Reshaping a nanobody against a Clostridioides difficile oxidoreductase

The target is an SDR family NAD(P)-dependent oxidoreductase from Clostridioides difficile. The site lies where two helices end and one runs into a loop, offering a mix of charged side chains, nonpolar surface and exposed backbone.

Target sequence: MRKVALVVGGGRSLGEYLSKHLAKVGYNVAIADLNEDNAKKVAEEIKTEFGCKSVGYGCNAIDERQVISTVKAIENDFDRIDLLVYNAGVAVSNKLTDFGY

Starting nanobody: EVQLVESGGGLVQAGESLRLSCAASGSLYNIQIMGWYRQPPGKQREGVAAINSDNEAFYAESVKGRFAISKANAKNTVYLQMNSLRPEDTAVYYCKVRASGINYWGQGTQVTVSS

Co-folded model of the target and the binder:
């Protein structure tokens, strides 16, 4: 069963690269981004390039209610989350945070 | 030397079906992914469908439910069944195979769907 990574900020720049790399190494990838269209575009590319499950979500990561709602949608779509990657922007390092928000 | 050869393209009417085939000449080892891309007129090449080594199929949302990818492992061949074709499916269709970490591309086959 493939592990599932959630990449917050995964629809842009470094987050897009990280999302594609995780797909390449064997993860199914949930992509959350403030720009829903970008998240969906990256997810589409991942599906056909790496042959794995990927779904994009629009989410304002500083809005706790949106984060909770998004995590619930991801758990419904993927049944699990094994890795959480925060990409809080170009100037901020990514970090692993609590699953189950 | 490995070459991928697509076949099955052509001119069809909207609503009709086509089946594309892509066969590898030569020896391919450790096939990881087989798939189809397309390049519509004046647009960038985009992924259409992929099938992985676990026989799981993945589709672009624009073709899900209409296209079906399959493969014949013994023949190193991948197929794309295209049903309910639309004018926007008009494109050059390319076969892609990833094997032993190397990406192989076919030369493309034209699919034209007229209204």

Every structure and outcome here is computed, with no assay behind it. Numbering runs sequentially along each chain, not by an antibody scheme. Each mutant is built from, and compared with, the best design so far, the incumbent.

The binder's Phe58, in CDR2, rests on the target's Lys47, Gly51, Cys52 and Lys53, and the backbone of Tyr59 hydrogen-bonds to that lysine at 47. Would Phe58Asn with Tyr59Arg be worth keeping? No, predicted binding declines. The mutant has no reliable pose; losing the broad ring at 58 is a plausible cause, though the substitutions cannot be separated.

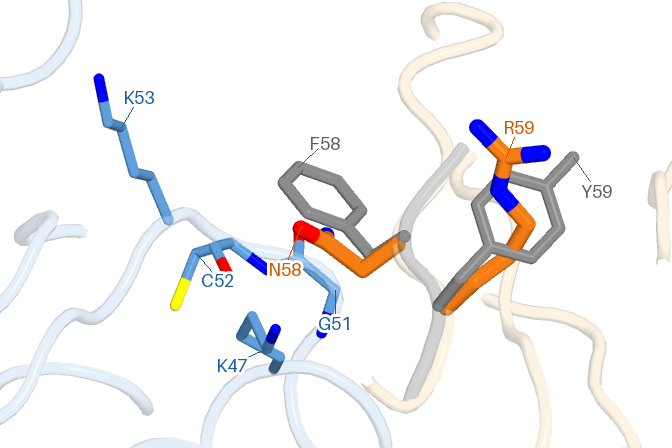
Phe58Asn and Tyr59Arg laid onto the earlier pose near target Lys47 and Gly51 to Lys53, with old side chains gray, new ones orange and target residues blue. Here and below, any dashes link polar atoms that lie close in one sampled model; the discussion ignores those that don't recur across predictions.

Ala50, also in the binder's CDR2, sits against the target's Thr48. Does Ala50Gln, together with Tyr59Glu, give better affinity than the incumbent has? No, predicted affinity is poorer, and the binder's placement becomes uncertain. Glutamine may need more room than alanine's niche offers.

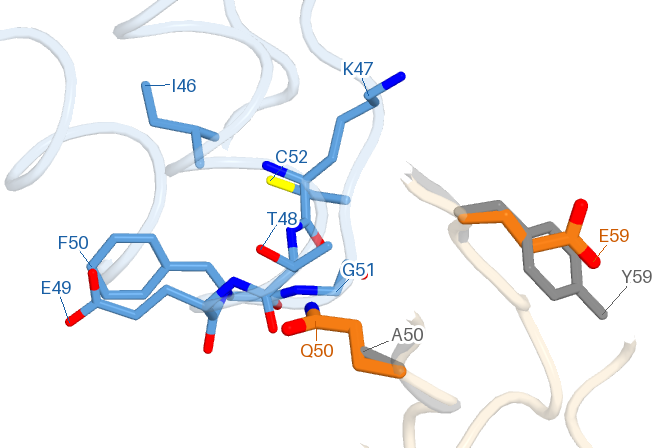
Ala50Gln and Tyr59Glu laid onto the earlier pose, beside target Ile46 to Cys52.

In CDR3, the binder's Arg98 lies near the target's Lys24, another positive charge. Does Arg98Leu make the binder less effective? No, it is predicted to be more effective, and becomes the incumbent. Leucine forms no lasting contact, so the benefit probably comes from removing repulsion.

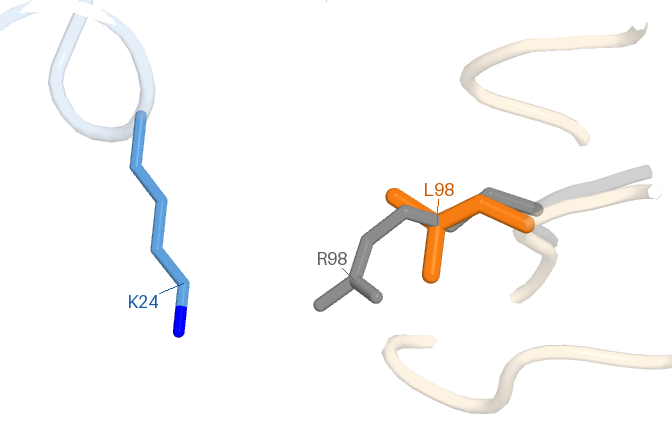
Arg98Leu with target Lys24.

The binder's Asn52, in CDR2, hydrogen-bonds to the backbone of the target's Gly51. Is Asn52His expected to keep, gain or lose binding? It is likely to lose a great deal, and no dependable pose emerges. Histidine can form hydrogen bonds too, but its larger ring probably cannot match the compact amide's geometry.

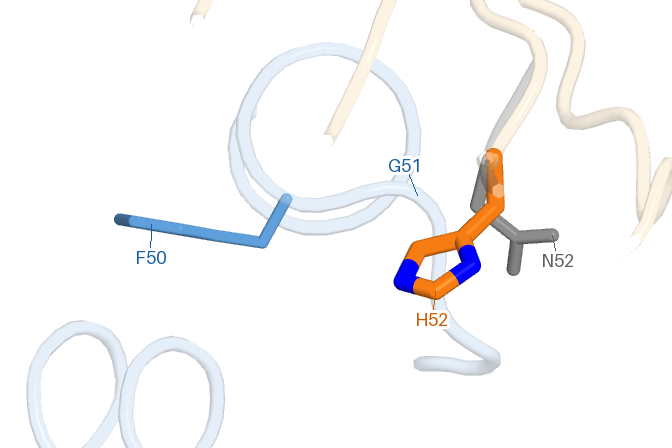
Asn52His laid onto the earlier pose, beside target Phe50 and Gly51.

Ile33, in the binder's CDR1, leans on the target's Phe50. How would Ile33Asn change engagement? It strengthens predicted engagement and is carried forward. Asparagine still lies against that phenylalanine and now hydrogen-bonds to its backbone, while the binder's Lys96 gains a bond to the backbone of target Glu49. Exposed backbone at a helix end often welcomes polar partners, which may explain the gain.

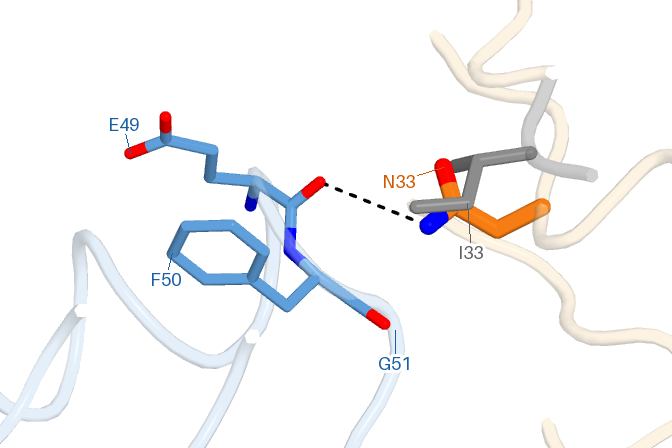
Ile33Asn with target Glu49, Phe50 and Gly51.

The binder's Phe58 still covers its patch, Tyr59 now only grazes the target, and Lys96 in CDR3 holds its new bond. Would Phe58Trp, Tyr59Glu and Lys96Tyr together be worth adopting? No, predicted binding falls sharply.

Tyr96 keeps the bond and packs against target Glu49, but Trp58 touches only target Lys47 and Glu59 makes no stable contact. The binder's Asn33 switches its bond from target Phe50 to Thr48, and its Glu61 loses a backbone bond to target Glu44 and a salt bridge to Lys47. The interface seems to shift, and fresh packing by the binder's Tyr37 and Asn52 does not compensate.

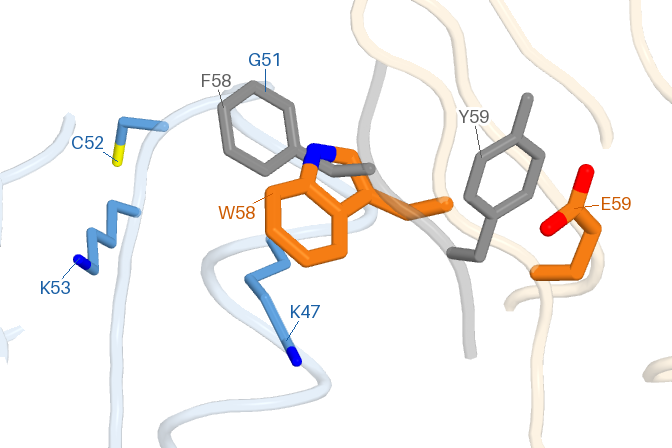
Phe58Trp and Tyr59Glu with target Lys47 and Gly51 to Lys53.

The binder's Ala50 remains against target Thr48. Does Ala50Glu improve on the incumbent's affinity? No, predicted affinity is far poorer, with no credible pose. This substitution stands alone, and together with the earlier glutamine it suggests the spot is too tight for a long polar side chain.

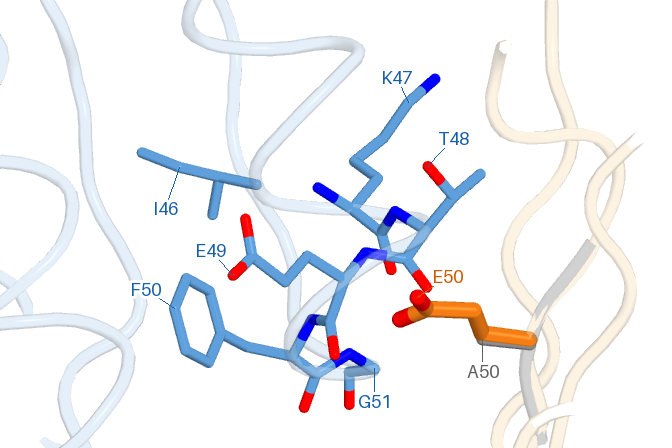
Ala50Glu laid onto the earlier pose, beside target Ile46 to Gly51.

The binder's Asn33 grips target Phe50, and its Phe58 spans the neighboring loop. Do Asn33Lys and Phe58Ile make it less effective? Yes, much less in the prediction, which cannot place it confidently. Lysine may overshoot the backbone that asparagine reaches, and isoleucine lacks a flat face; either could be responsible.

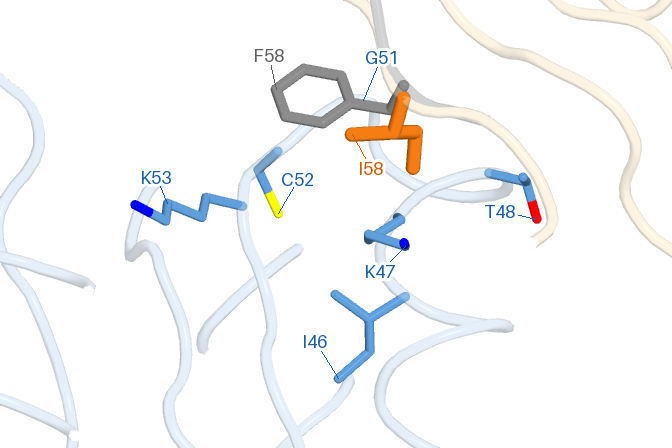
Phe58Ile laid onto the earlier pose, near target Lys47 and Gly51 to Lys53.

With the binder's Phe58 on the loop, Tyr59 at the fringe and Lys96 bonded to target Glu49, should Phe58Lys, Tyr59His and Lys96Asn keep, gain or lose binding? A heavy loss is predicted, and the pose is unresolved. One possible contributor is the positive charge placed at 58, close to the target's Lys47 and Lys53.

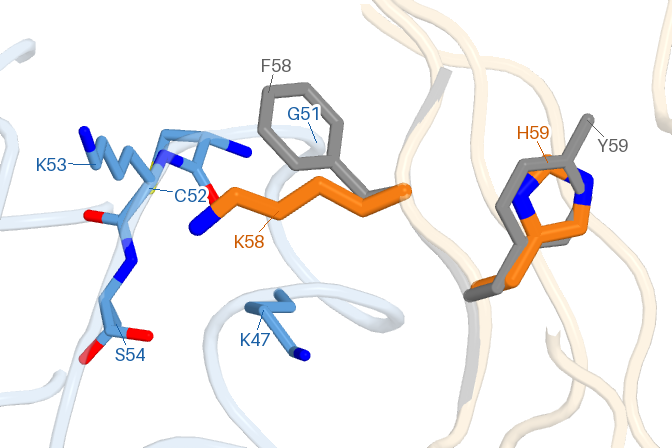
Phe58Lys and Tyr59His laid onto the earlier pose, near target Lys47 and Gly51 to Ser54.

The binder's Leu98 only brushes target Glu49 and Phe50, whereas Phe58 packs broadly. How would Phe58Gly with Leu98Tyr change engagement? Modelled engagement is much weaker, without a settled pose. Glycine removes the packing side chain entirely and tyrosine adds bulk in CDR3, so both are suspects.

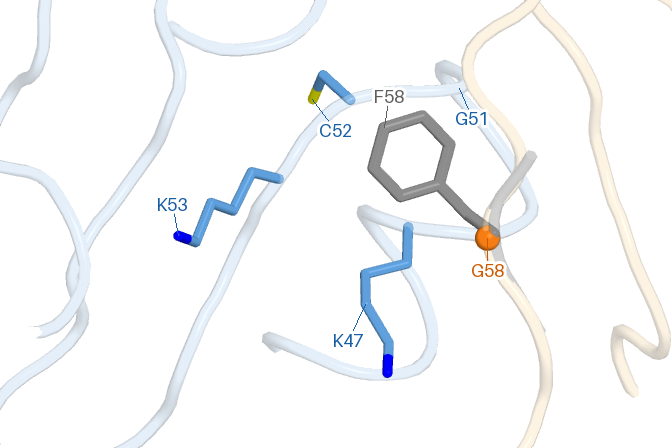
Phe58Gly laid onto the earlier pose, near target Lys47 and Gly51 to Lys53.

Neither Tyr29 in the binder's CDR1 nor Gly101 in its CDR3 touches the target consistently. Would Tyr29Ser with Gly101Leu be worth keeping? Yes, predicted binding improves, and this mutant takes over as incumbent.

Ser29 makes no lasting contact, but Leu101 packs against target Lys24 and Val25 and bonds to that lysine through its own backbone. The binder's Leu98 now meets target Lys24 too, and its Tyr37 meets target Glu49, although Glu61 gives up its links to target Glu44 and Lys47. Leucine suits the nonpolar stem of a lysine, so these contacts may drive the gain, but Ser29 could contribute indirectly.

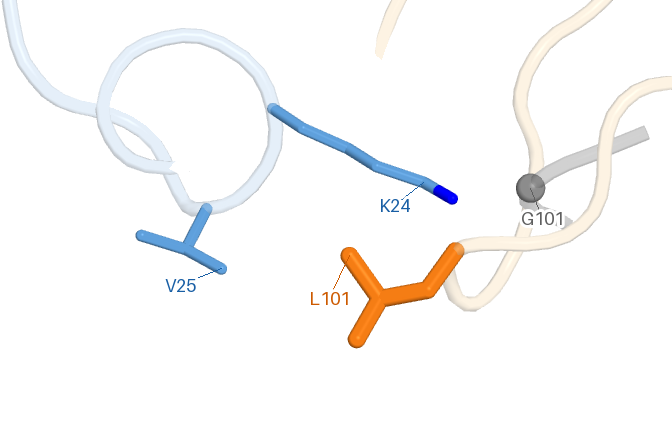
Gly101Leu with target Lys24 and Val25.

The binder's Ile31 in CDR1 and Asn103 in CDR3 have no regular target partners, while Phe58 keeps its patch. Do Ile31Val, Phe58Tyr and Asn103Thr give better affinity? Yes, predicted affinity rises, and all three are retained. Tyr58 preserves the packing and adds a hydrogen bond to the backbone of target Lys53. Val31 and Thr103 still make no steady contact, so the new hydroxyl is the likeliest explanation, though it is not tested alone.

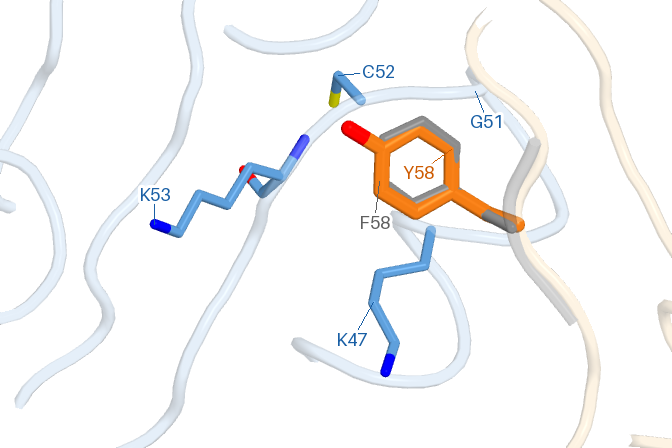
Phe58Tyr with target Lys47 and Gly51 to Lys53.

Ser53, in the binder's CDR2, has no stable contact, and Leu98 lies against target Lys24. Do Ser53Ala and Leu98Gln make the binder less effective? Yes, it is predicted to be less effective. Ala53 gains no contact, and Gln98 merely skims target Lys24 and Phe50. Lost nonpolar packing would fit, although an effect of Ala53 cannot be excluded.

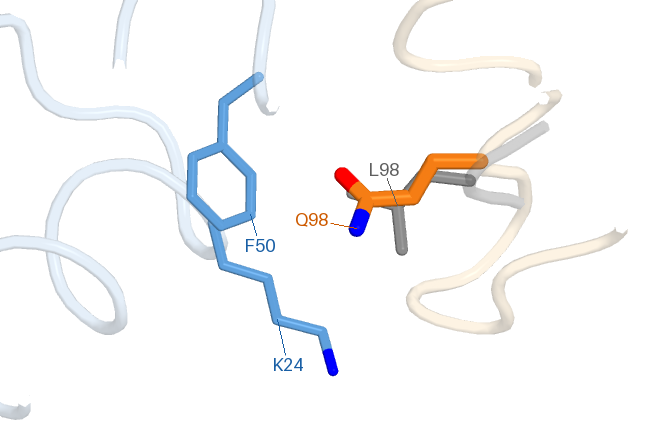
Leu98Gln with target Lys24 and Phe50.

The binder's Asn52 bonds to target Gly51, Ser53 is unengaged, and Leu98 rests on target Lys24. Should Asn52Leu, Ser53Ala and Leu98Phe keep, gain or lose binding? A large loss is expected, with no trustworthy pose. Leucine cannot supply asparagine's side-chain hydrogen bond, but the other substitutions may share the blame.

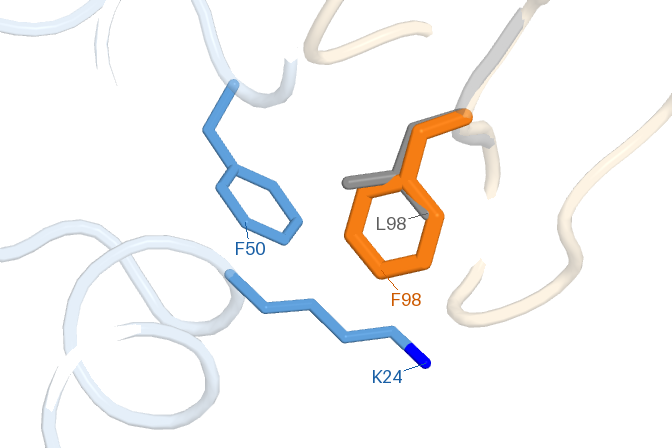
Leu98Phe laid onto the earlier pose, beside target Lys24 and Phe50.

Gln32, in the binder's CDR1, now hydrogen-bonds to the backbone of target Lys24; Ala50 meets target Thr48, and Tyr58 covers the loop. How would Gln32Leu, Ala50Gln and Tyr58Lys change engagement? Predicted engagement weakens greatly, and placement is unreliable. The mutant removes a bonding amide, enlarges a small residue and trades a ring for a charge, any of which might matter.

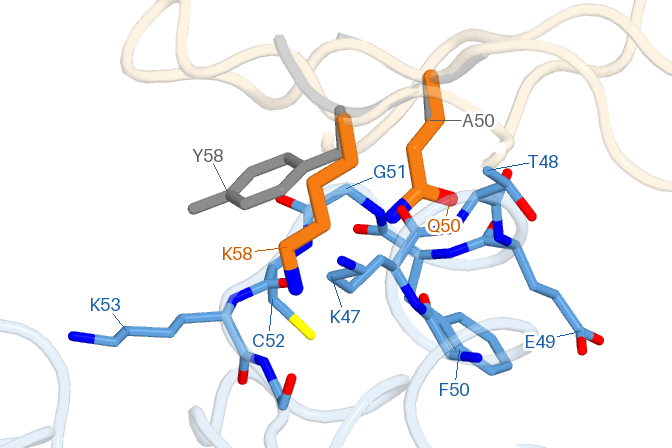
Tyr58Lys and Ala50Gln laid onto the earlier pose, beside target Ile46 to Ser54.

The binder's Tyr58 both packs on the loop and bonds to target Lys53. Would Tyr58Leu alone be worth adopting? No, predicted binding drops steeply, and no convincing pose remains. Being hydrophobic is apparently not enough here, since leucine offers neither the ring's flat surface nor its hydroxyl.

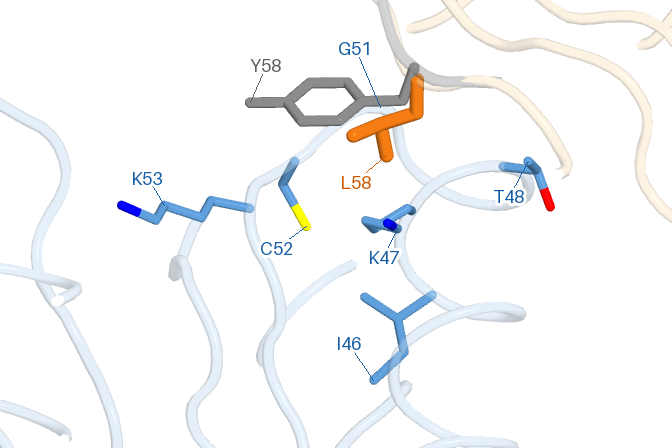
Tyr58Leu laid onto the earlier pose, near target Lys47 and Gly51 to Lys53.

The binder's Leu98 packs beside target Lys24. Does Leu98Phe by itself give better affinity? No, computed affinity is far poorer. Phe98 still touches that lysine, but the binder's Gln32 loses its bond to it and Leu101 no longer packs against it. The larger ring seems to keep its own contact at its neighbors' expense.

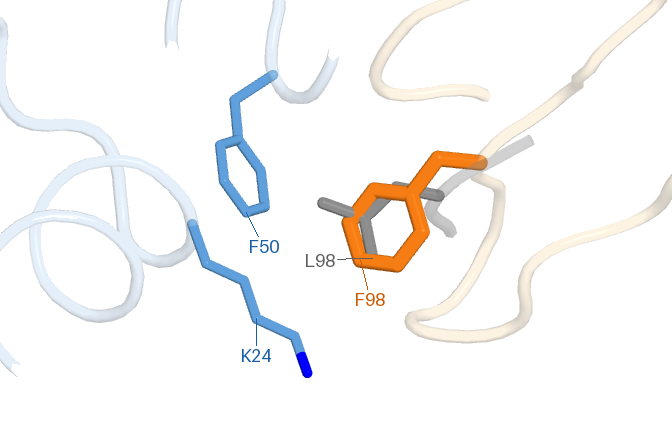
Leu98Phe with target Lys24 and Phe50.

The binder's Gln32 and Leu98 both engage target Lys24, by hydrogen bonding and packing respectively. Do Gln32Gly and Leu98Phe make the binder less effective? Yes, the predicted loss is large and the pose is in doubt. Phe98 is already costly alone, so this says little about glycine except that it provides no rescue.

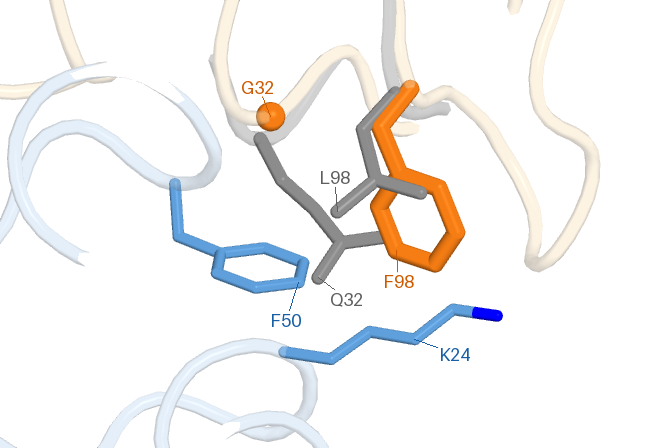
Leu98Phe and Gln32Gly laid onto the earlier pose, beside target Lys24 and Phe50.

The binder's Asn52 and Tyr58 bond to the backbone of target Gly51 and Lys53 respectively. Should Asn52Tyr with Tyr58Trp keep, gain or lose binding? It is predicted to lose much of it, with no well-defined pose. Both side chains grow, which may crowd the loop and disrupt those bonds.

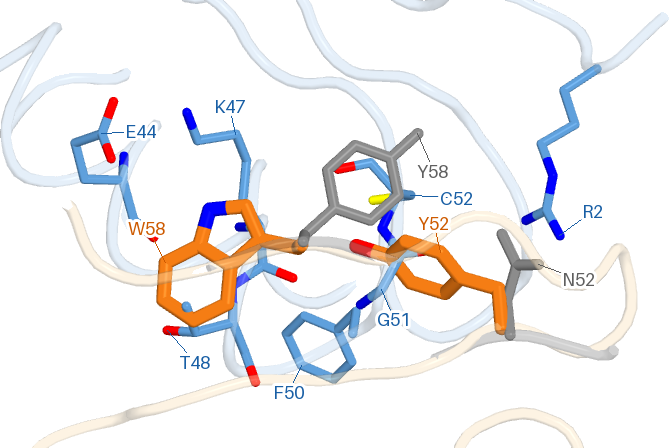
Tyr58Trp and Asn52Tyr laid onto the earlier pose, with target residues including Lys47, Phe50, Gly51 and Cys52.

The best design overall carries Tyr29Ser, Ile31Val, Ile33Asn, Phe58Tyr, Arg98Leu, Gly101Leu and Asn103Thr. It is predicted to bind far better than the starting nanobody, with moderate confidence in the modelled interface.

Final sequence: EVQLVESGGGLVQAGESLRLSCAASGSLSNVQNMGWYRQPPGKQREGVAAINSDNEAYYAESVKGRFAISKANAKNTVYLQMNSLRPEDTAVYYCKVLASLITYWGQGTQVTVSS

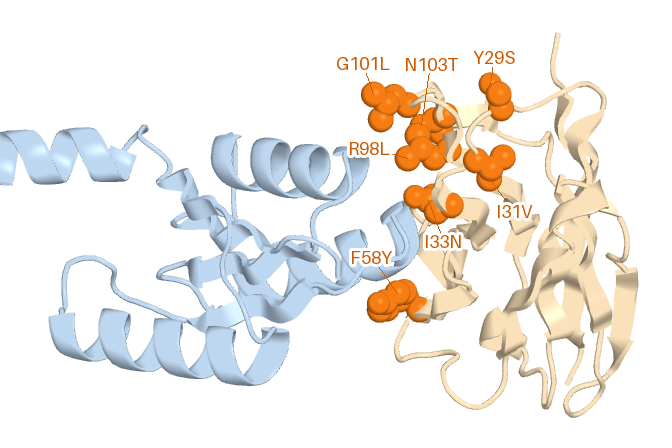
The whole final complex, with the target pale blue, the binder pale orange and side chains that differ from the start as orange spheres.

The predictions favor a binder that hydrogen-bonds to this target's exposed backbone. Compact amides suit binder positions 33 and 52, reaching target Phe50 and Gly51, while Gln32 and Lys96 bond to target Lys24 and Glu49. Position 58 favors a single aromatic ring across target Lys47 and Gly51 to Lys53, with tyrosine adding a bond. Small Ala50 fits against target Thr48, framework Tyr37 rests on target Glu49, and leucines at 98 and 101 pack around target Lys24.

They disfavor arginine or a bulky ring at binder position 98, long polar side chains at 50, and replacing Asn52. At 58, every mutant with a nonaromatic residue or tryptophan fares worse, though only leucine is tested alone. Like charges remain close, with binder Glu61 near target Glu44 and binder Lys64 near target Lys47, and whether relieving them would help is untested.